# Tuning a nanobody against the ribonuclease P protein

The starting design is a 122-residue nanobody, modelled with its binding loops spread across a helix and a neighbouring strand of its target, the ribonuclease P protein component from Pseudanabaena sp.

Target: MLPNQNRLRRREDFAKVYAKGDRYRGTYLSLKILFDSNTTYTRIGIVVSKKVSKLAVTRNRFKRQLRAIFRQLLSQLKDGLQIVVTVTTVASKPNYQELGDDLKNILAKAKVLHGN

Starting nanobody: DVQLVESGGGLVQPGGSLRLSCAASGFDIDDDVMGWFRQAPGKEREFIGAISPEFGITFYAVSVKGRFTISRDNSKNTLYLQMNSLRPEDTAVYYCAAEDPSRDSRNPYDYWGQGTLVTVSS

Co-folded model of the target and the binder:
Amino acid sequence: MLPNQNRLRRREDFAKVYAKGDRYRGTYLSLKILFDSNTTYTRIGIVVSKKVSKLAVTRNRFKRQLRAIFRQLLSQLKDGLQIVVTVTTVASKPNYQELGDDLKNILAKAKVLHGN
Amino acid sequence: DVQLVESGGGLVQPGGSLRLSCAASGFDIDDDVMGWFRQAPGKEREFIGAISPEFGITFYAVSVKGRFTISRDNSKNTLYLQMNSLRPEDTAVYYCAAEDPSRDSRNPYDYWGQGTLVTVSS
Repeated sequence: MLPNQNRLRRREDFAKVYAKGDRYRGTYLSLKILFDSNTTYTRIGIVVSKKVSKLAVTRNRFKRQLRAIFRQLLSQLKDGLQIVVTVTTVASKPNYQELGDDLKNILAKAKVLHGN
Repeated sequence: DVQLVESGGGLVQPGGSLRLSCAASGFDIDDDVMGWFRQAPGKEREFIGAISPEFGITFYAVSVKGRFTISRDNSKNTLYLQMNSLRPEDTAVYYCAAEDPSRDSRNPYDYWGQGTLVTVSS
């Protein structure tokens, strides 16, 4: 489970990341990343639109999988990152491994990992 | 093939209101972040506010918070900026902007309209 201090929760914080963050796209995921020098906490928000699936159970499954992957990556992420992760509309649904690989590739491209 | 066309600019007295429109073509306005910017003569382009995809979460610059409201009508594929309590310092060319969903992008946004002039004069 992703710790509370690493969750992007406030509506205003999501909006700020959307408005000012840089976007990095993968096969299944799109990330908006904004650095905030006023905090050391990296925070993650996860968005799955109804365009991906109208079924809430499916959208919640994606959110759980992504939270689990981020929990494993937290120690590798630089400090102060504010990240919104959006699941992209694709023809086939990715599995857990495919989501993890896509996310790692995006984070590496964005140069937001420690000790690369 | 993405186009953004602003309209609704004009001359208005201080304290007045104006609604700007941004008609979008080539993409759905709820697929990516859209924003409003303005540029007064001799000044840098200033961020006004933005609206998130699908859920419509809005964020405003401090200079306009409480006076300006961003909204959209997905059936018309149109973004709006409602400007209330206008002041002479709001005089500027107003631009709408959108991200390119097909590639990586940086702030500022990838697509821009030609702008619409708002003049607030006593």

The nanobody's CDR2 loop covers the target helix around Ala15, Tyr18 and Ala19. CDR3 follows the target strand from Asp22 to Arg25, while CDR1 aspartates pair with the target's Lys51. Numbering is sequential along each chain and follows no antibody scheme.

All structures and outcomes here are computed predictions, with nothing measured. Each mutant is made from the running best, initially the starting design, and compared with it.

## 1. Glutamate 99 to glutamine

The binder's Glu99, in CDR3, forms salt bridges with the target's Arg23 and Lys32. Its neutral counterpart ranks about the same, so the starting design stays.

Gln99 rests against target Arg23 and hydrogen-bonds to the Tyr18 backbone. The binder's Asp32 takes over the salt bridge to target Lys32, which may offset the lost charge.

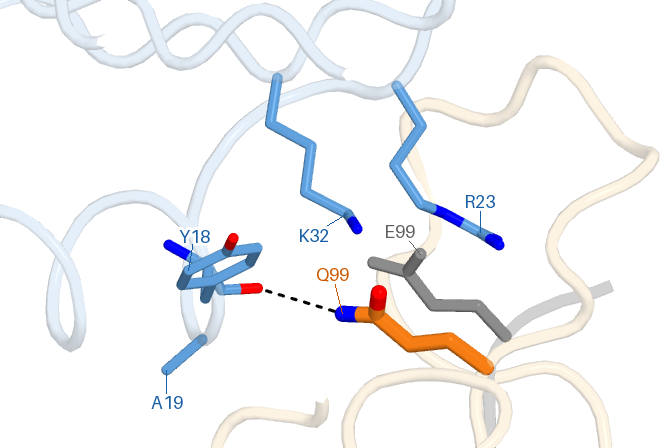
Glutamate 99 (gray, old) to glutamine (orange, new), with target Tyr18, Ala19, Arg23 and Lys32 in blue. Dashes in these pictures mark polar contacts in a single prediction; the text counts only contacts that most of the models share.

## 2. Aspartate 104 to leucine

Further along CDR3, Asp104 touches the target's Tyr24, hydrogen-bonds to its Arg25 backbone and pairs with its Lys109. Leucine here is predicted to weaken binding and is not kept.

The mutant cannot be placed reliably on the target. Plausibly, a purely hydrocarbon side chain is a poor neighbour for the strand's exposed polar groups.

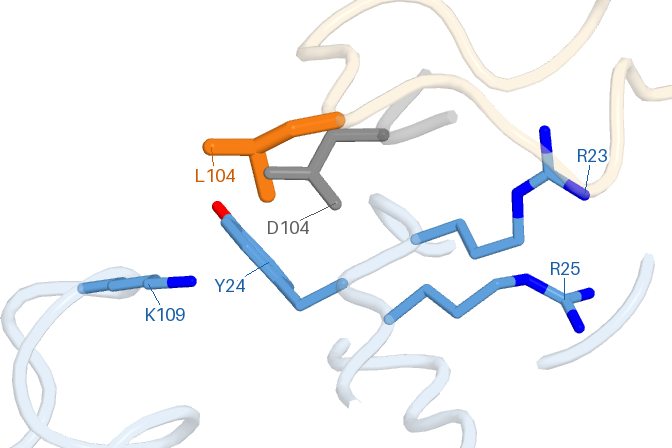
Aspartate 104 to leucine, with target Arg23, Tyr24, Arg25 and Lys109.

## 3. Proline 53 to serine

Pro53 in CDR2 lies against the target's Tyr18. The serine mutant ranks better and becomes the running best.

Ser53 only grazes target Ser49, but the nanobody shifts. Its Phe47 meets target Ala15, and its Thr58 and Phe59 reach target Arg11, while its Glu54 loses hydrogen bonds. Removing proline's backbone constraint may let the loop settle differently on the helix.

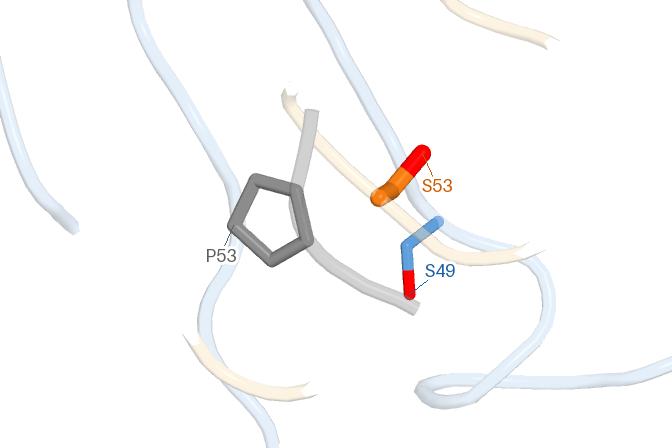
Proline 53 to serine near target Ser49, with the old binder overlaid on the new pose.

## 4. Isoleucine 57 to leucine

In the shifted pose, CDR2's Ile57 just brushes the target's Arg11. Leucine is predicted to strengthen binding and is carried forward.

Leu57 nestles against the target's Phe14, Ala15 and Tyr18, and the binder's Ala50 and Phe55 regain hydrophobic contacts. The two side chains are isomers, so shape is the likely explanation: leucine branches farther from the backbone and seems to fit this helix face better.

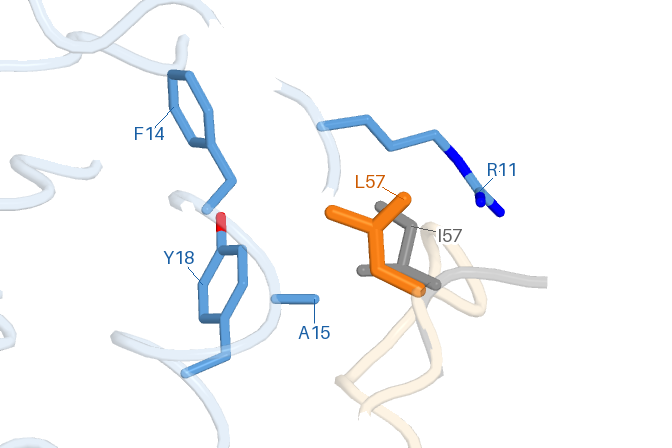
Isoleucine 57 to leucine with target Arg11, Phe14, Ala15 and Tyr18, the old binder overlaid on the new pose.

## 5. Leucine 57 to serine

Leu57, now lying on the target's Phe14, Ala15 and Tyr18, gives way to a small polar residue. The mutant is inferior by the score, and leucine stays.

Ser57 makes only glancing contact with target Arg11 and Ala15. The binder's Phe55 picks up target Phe14 and Tyr18, but apparently cannot make up for the hydrophobic surface that leucine supplies.

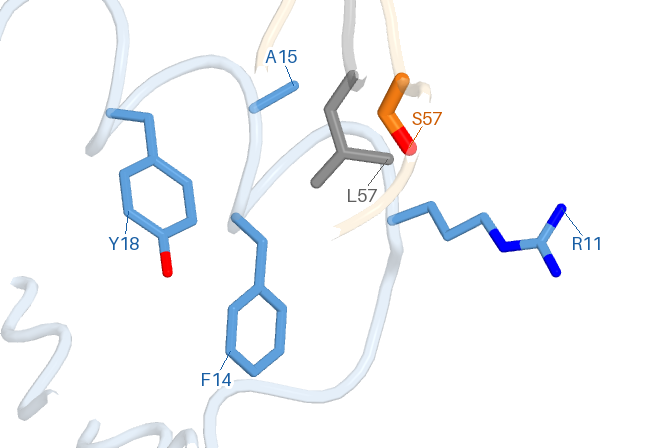
Leucine 57 to serine, with target Arg11, Phe14, Ala15 and Tyr18.

## 6. Valine 33 to methionine

Val33 in CDR1 sits against the target's Tyr18. With methionine the design ranks far worse, so valine is retained.

Met33 touches both Tyr18 and Ala19 of the target, yet the binder loses contacts with target Glu12 and Lys20. The longer side chain may crowd a snug spot and disturb the fit along the helix.

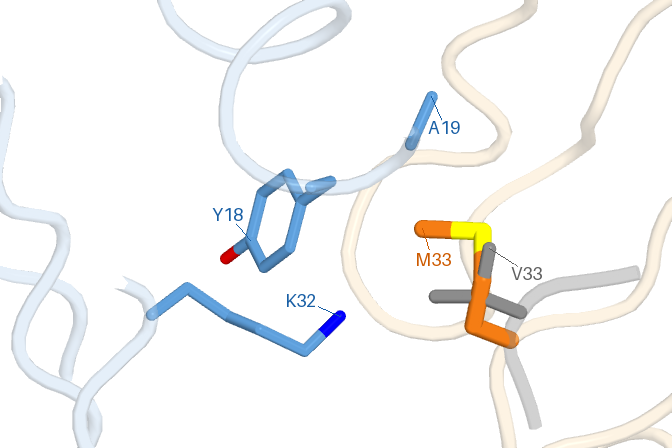
Valine 33 to methionine, with target Tyr18, Ala19 and Lys32.

## 7. Glutamate 54 to isoleucine

In the running best, CDR2's Glu54 hardly reaches the target's Ser49. Isoleucine leaves predicted binding essentially unchanged and is not adopted.

Ile54 contacts target Tyr18 and Thr86, while the binder's Phe59 lets go of target Lys20. The gains and losses may simply cancel.

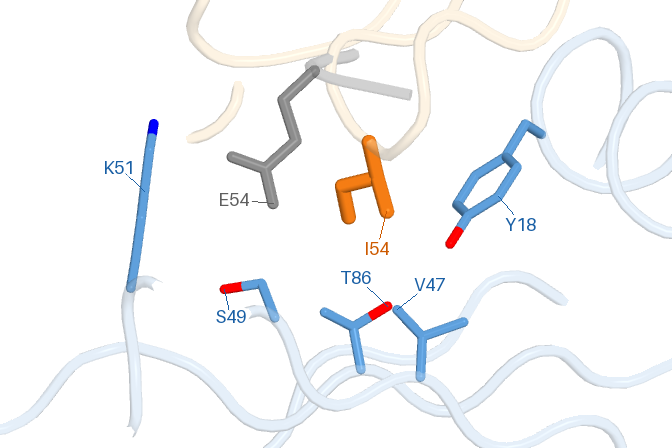
Glutamate 54 to isoleucine, with target Tyr18, Val47, Ser49, Lys51 and Thr86.

## 8. Glutamate 54 to serine, proline 108 to aspartate, tyrosine 109 to valine

The binder's Glu54 skims target Ser49. In CDR3, Pro108 leans on target Lys20, and Tyr109 hydrogen-bonds to the backbone of target Ala19. Together, the replacements are predicted to weaken binding greatly, and none is kept.

No dependable pose emerges, and the blame cannot be divided. Valine cannot form a side-chain hydrogen bond, and losing proline may loosen the loop, so either could contribute.

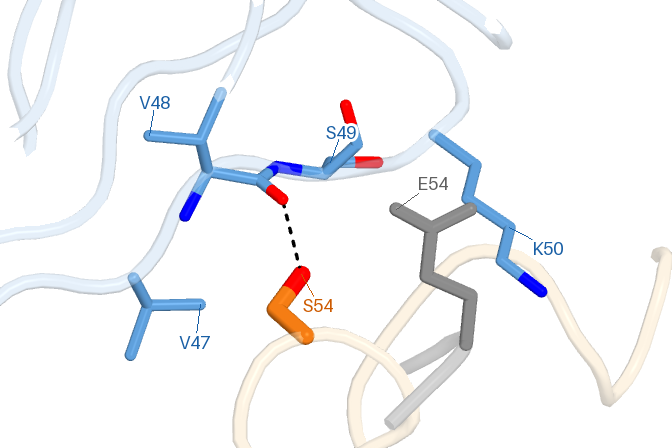
Glutamate 54 to serine near target Val47 through Lys50, with the old binder overlaid on the new pose.

## 9. Proline 101 to isoleucine

Pro101 in CDR3 hydrogen-bonds through its backbone to the target's Arg25. The isoleucine mutant is about level by the score, so proline remains.

Ile101 preserves that bond and adds contact with target Arg23, although the binder's Asp100 and Arg103 lose their backbone bonds to that arginine. A position that works through its backbone may be fairly tolerant of side-chain changes.

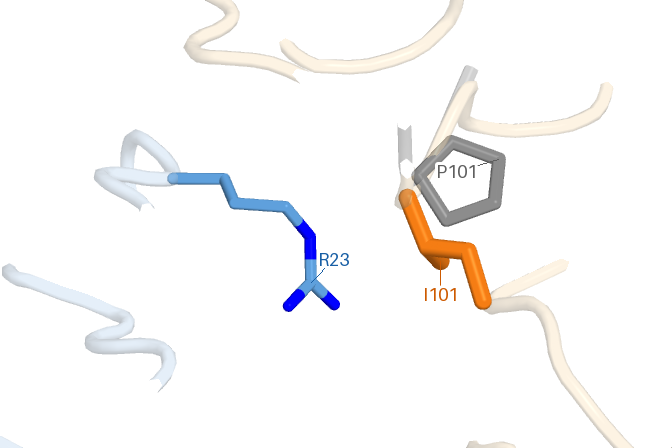
Proline 101 to isoleucine, beside target Arg23.

## 10. Glutamate 54 to leucine, leucine 57 to glutamate, aspartate 104 to threonine

The binder's Glu54 lightly touches target Ser49, its Leu57 covers the helix, and its Asp104 engages target Tyr24, Arg25 and Lys109. This combination ranks worse and is set aside.

The pose moves. Leu54 meets target Val47 and Ser49, Glu57 only grazes target Arg11, and Thr104 keeps the strand contacts without the salt bridge. Losing leucine at 57 is a reasonable suspect, given the serine result there, but this mutant does not isolate it.

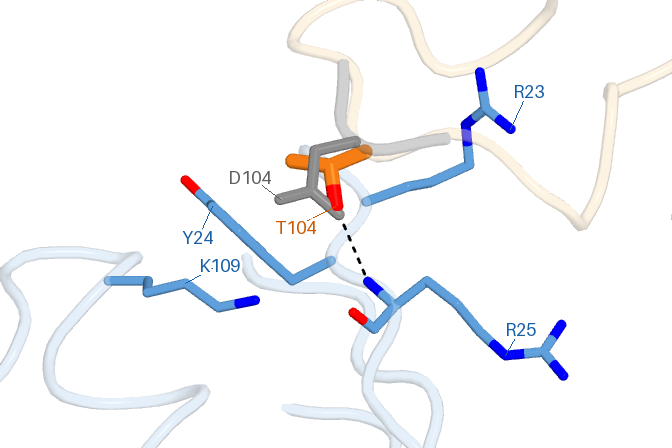
Aspartate 104 to threonine, with target Arg23, Tyr24, Arg25 and Lys109.

## 11. Serine 105 to glutamate

Ser105 in CDR3 shares a backbone-to-backbone hydrogen bond with the target's Arg23. Glutamate is far inferior by the score and is dropped.

That bond survives, but the binder's Glu99 no longer packs against target Arg23, and its Asp100 loses a backbone bond to the same residue. Although an acid looks attractive near arginine, a long side chain may disrupt a loop lying this close to the strand.

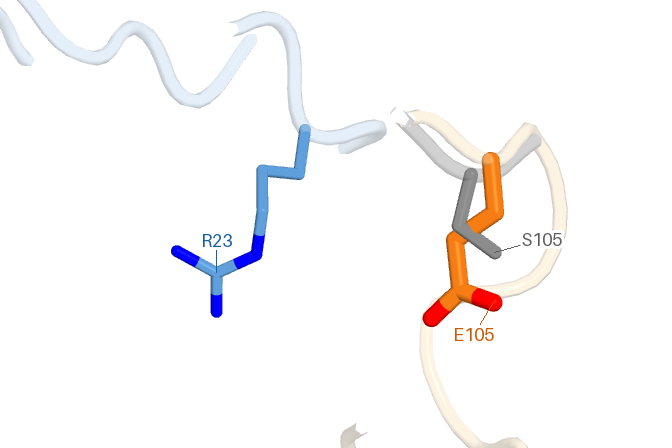
Serine 105 to glutamate, beside target Arg23.

## 12. Serine 52 to alanine, glutamate 54 to isoleucine, glutamate 99 to aspartate

In CDR2, Ser52 rests on target Tyr18 and Glu54 brushes target Ser49, while CDR3's Glu99 pairs with target Arg23 and Lys32. The mutant ranks far worse, leaving the running best in place.

Its placement is too uncertain for contacts to explain the result. Ile54 alone is tolerated, which points toward the other replacements or their combination. Aspartate, for instance, may be too short to reach glutamate's partners.

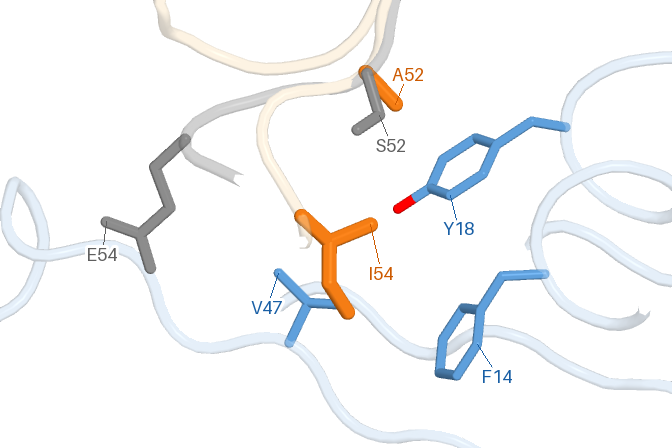
Glutamate 54 to isoleucine and serine 52 to alanine with target Phe14, Tyr18 and Val47, the old binder overlaid on the new pose.

## 13. Serine 52 to alanine, aspartate 104 to threonine, serine 105 to glycine

The binder's Ser52 touches target Tyr18, its Asp104 contacts target Tyr24, Arg25 and Lys109, and its Ser105 bonds to the backbone of target Arg23. This mutant is superior by the score, and all three replacements enter the running best.

Ala52 stays on target Tyr18, now joined by the binder's Ser53. Thr104 gives up the salt bridge and lies along target Arg23, Tyr24 and Arg25. Gly105 retains its backbone bond, and the binder's Asn107 adds backbone hydrogen bonds to target Asp22 and Arg23. Compact residues may let CDR3 follow the strand more closely, though no single replacement can take the credit.

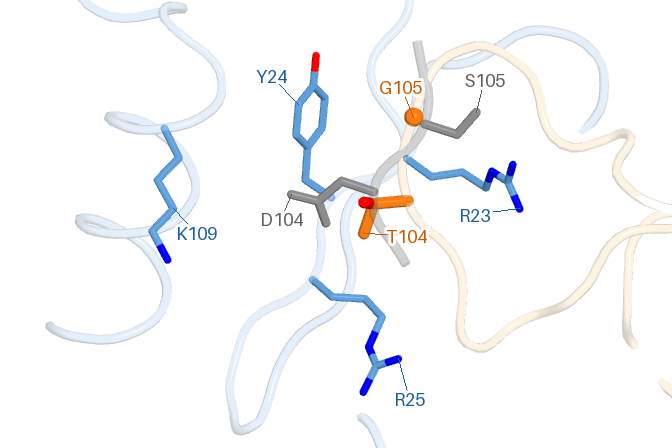
Aspartate 104 to threonine and serine 105 to glycine, with target Arg23, Tyr24, Arg25 and Lys109.

## 14. Serine 53 to tryptophan

Ser53 in CDR2 now sits against the target's Tyr18. Tryptophan is predicted to weaken binding sharply, so serine stays.

Trp53 hydrogen-bonds to target Tyr18 and reaches Val47 and Thr86. However, the nanobody shifts, and its Phe47, Ala50 and Ala52 lose helix contacts. The large ring seems to make room for itself at its neighbours' expense.

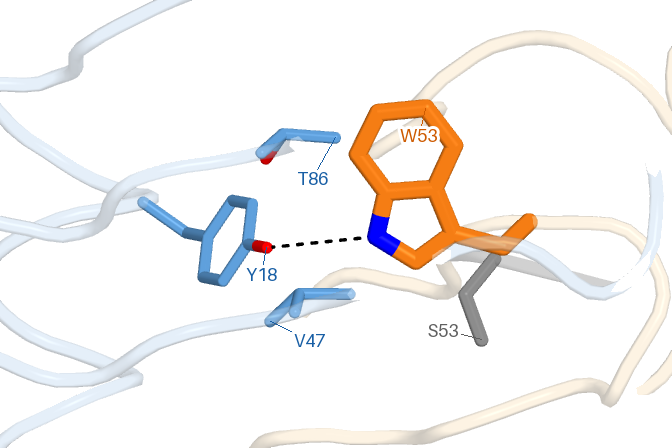
Serine 53 to tryptophan with target Tyr18, Val47 and Thr86, the old binder overlaid on the new pose.

## 15. Glutamate 54 to phenylalanine

In the current running best, CDR2's Glu54 hydrogen-bonds to the target's Ser49. The phenylalanine mutant ranks far worse and is discarded.

Phe54 lies against target Val47 and Ser49 without that bond. The binder's Ser53 and Leu57 both come off target Tyr18, and Leu57 also leaves target Ala15. Since isoleucine is tolerated in an earlier background, aromatic bulk is a likelier problem than hydrophobicity itself.

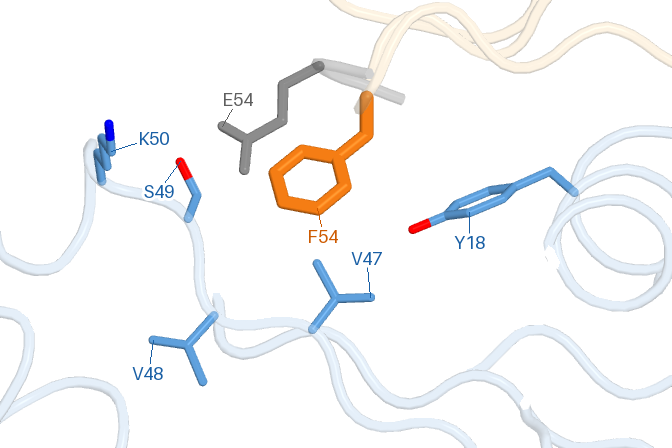
Glutamate 54 to phenylalanine, with target Tyr18 and Val47 through Lys50.

## 16. Glutamate 99 to tryptophan

Glu99 in CDR3 holds a salt bridge with the target's Lys32. Tryptophan proves far inferior by the score, and glutamate remains.

Trp99 rests on target Arg23, and the binder's Asp32 again steps in to pair with target Lys32. Meanwhile, the binder's Ser53 and Leu57 lose helix contacts. Glutamine removes the same charge harmlessly in the starting design, so size is the more probable cause.

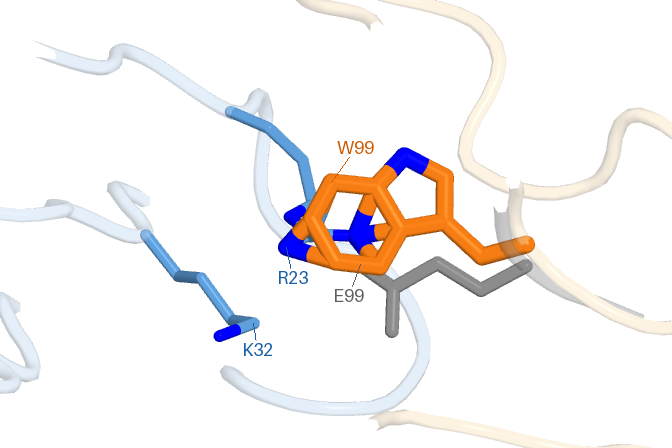
Glutamate 99 to tryptophan, with target Arg23 and Lys32.

## 17. Alanine 52 to tyrosine

Ala52 in CDR2 touches the target's Tyr18. A tyrosine here is predicted to weaken binding greatly and is not carried forward.

Tyr52 still contacts target Tyr18, but the binder's Ser53 no longer does, and its Asp100 and Thr104 lose contacts with target Arg23. The ring may act as a wedge whose effect extends to CDR3.

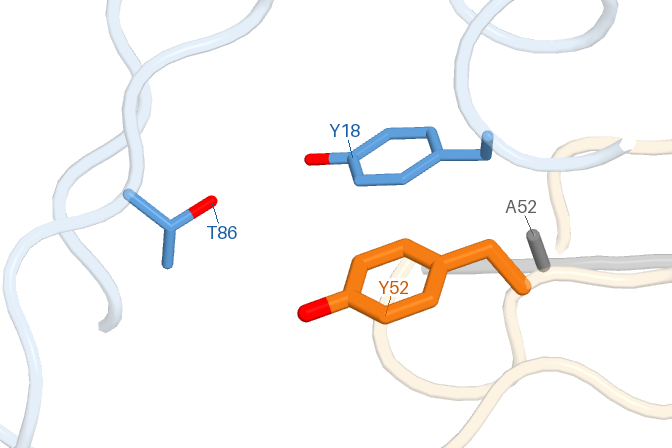
Alanine 52 to tyrosine, with target Tyr18 and Thr86.

## The overall best design

Mutant 13 is the overall best. It ranks far better than the start, and its interface is predicted with confidence. It carries serine 52 to alanine, proline 53 to serine, isoleucine 57 to leucine, aspartate 104 to threonine and serine 105 to glycine.

Final nanobody: DVQLVESGGGLVQPGGSLRLSCAASGFDIDDDVMGWFRQAPGKEREFIGAIASEFGLTFYAVSVKGRFTISRDNSKNTLYLQMNSLRPEDTAVYYCAAEDPSRTGRNPYDYWGQGTLVTVSS

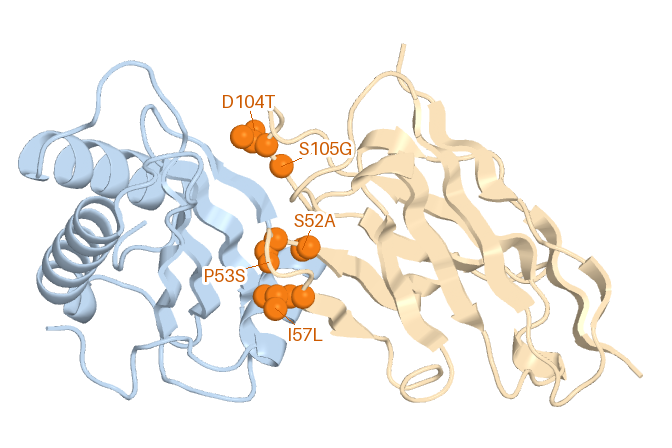
The final complex, with the target pale blue, the binder pale orange and side chains that differ from the start as orange spheres.

## What this target wants from a binder

On the target helix, the predictions favor a close-fitting, mostly hydrophobic cover over Ala15, Tyr18 and Ala19. On the binder, that means leucine at 57, the rings of Phe47 and Phe59, and small residues at 33, 50, 52 and 53. The binder's Pro108 and Tyr109 complete the cover at the end of the helix.

Along the target strand from Asp22 to Arg25, they favor backbone hydrogen bonds from binder positions 100, 102, 105 and 107, with a compact polar residue at 104 and a very small one at 105. Acidic side chains complement the surrounding positive charge: binder Asp30 and Asp31 pair with target Lys51, binder Glu99 with target Lys32, and binder Asp110 with target Arg23. Not every salt bridge appears essential, since the best design does without the one to target Lys109.

The predictions argue against serine at 57, leucine at 104 and, above all, added bulk in tight places: methionine at 33, glutamate at 105, or aromatic rings at 52, 53, 54 and 99. These bulkier residues often make contacts of their own while costing others elsewhere, so the favored side chain is one that lets its neighbours stay seated.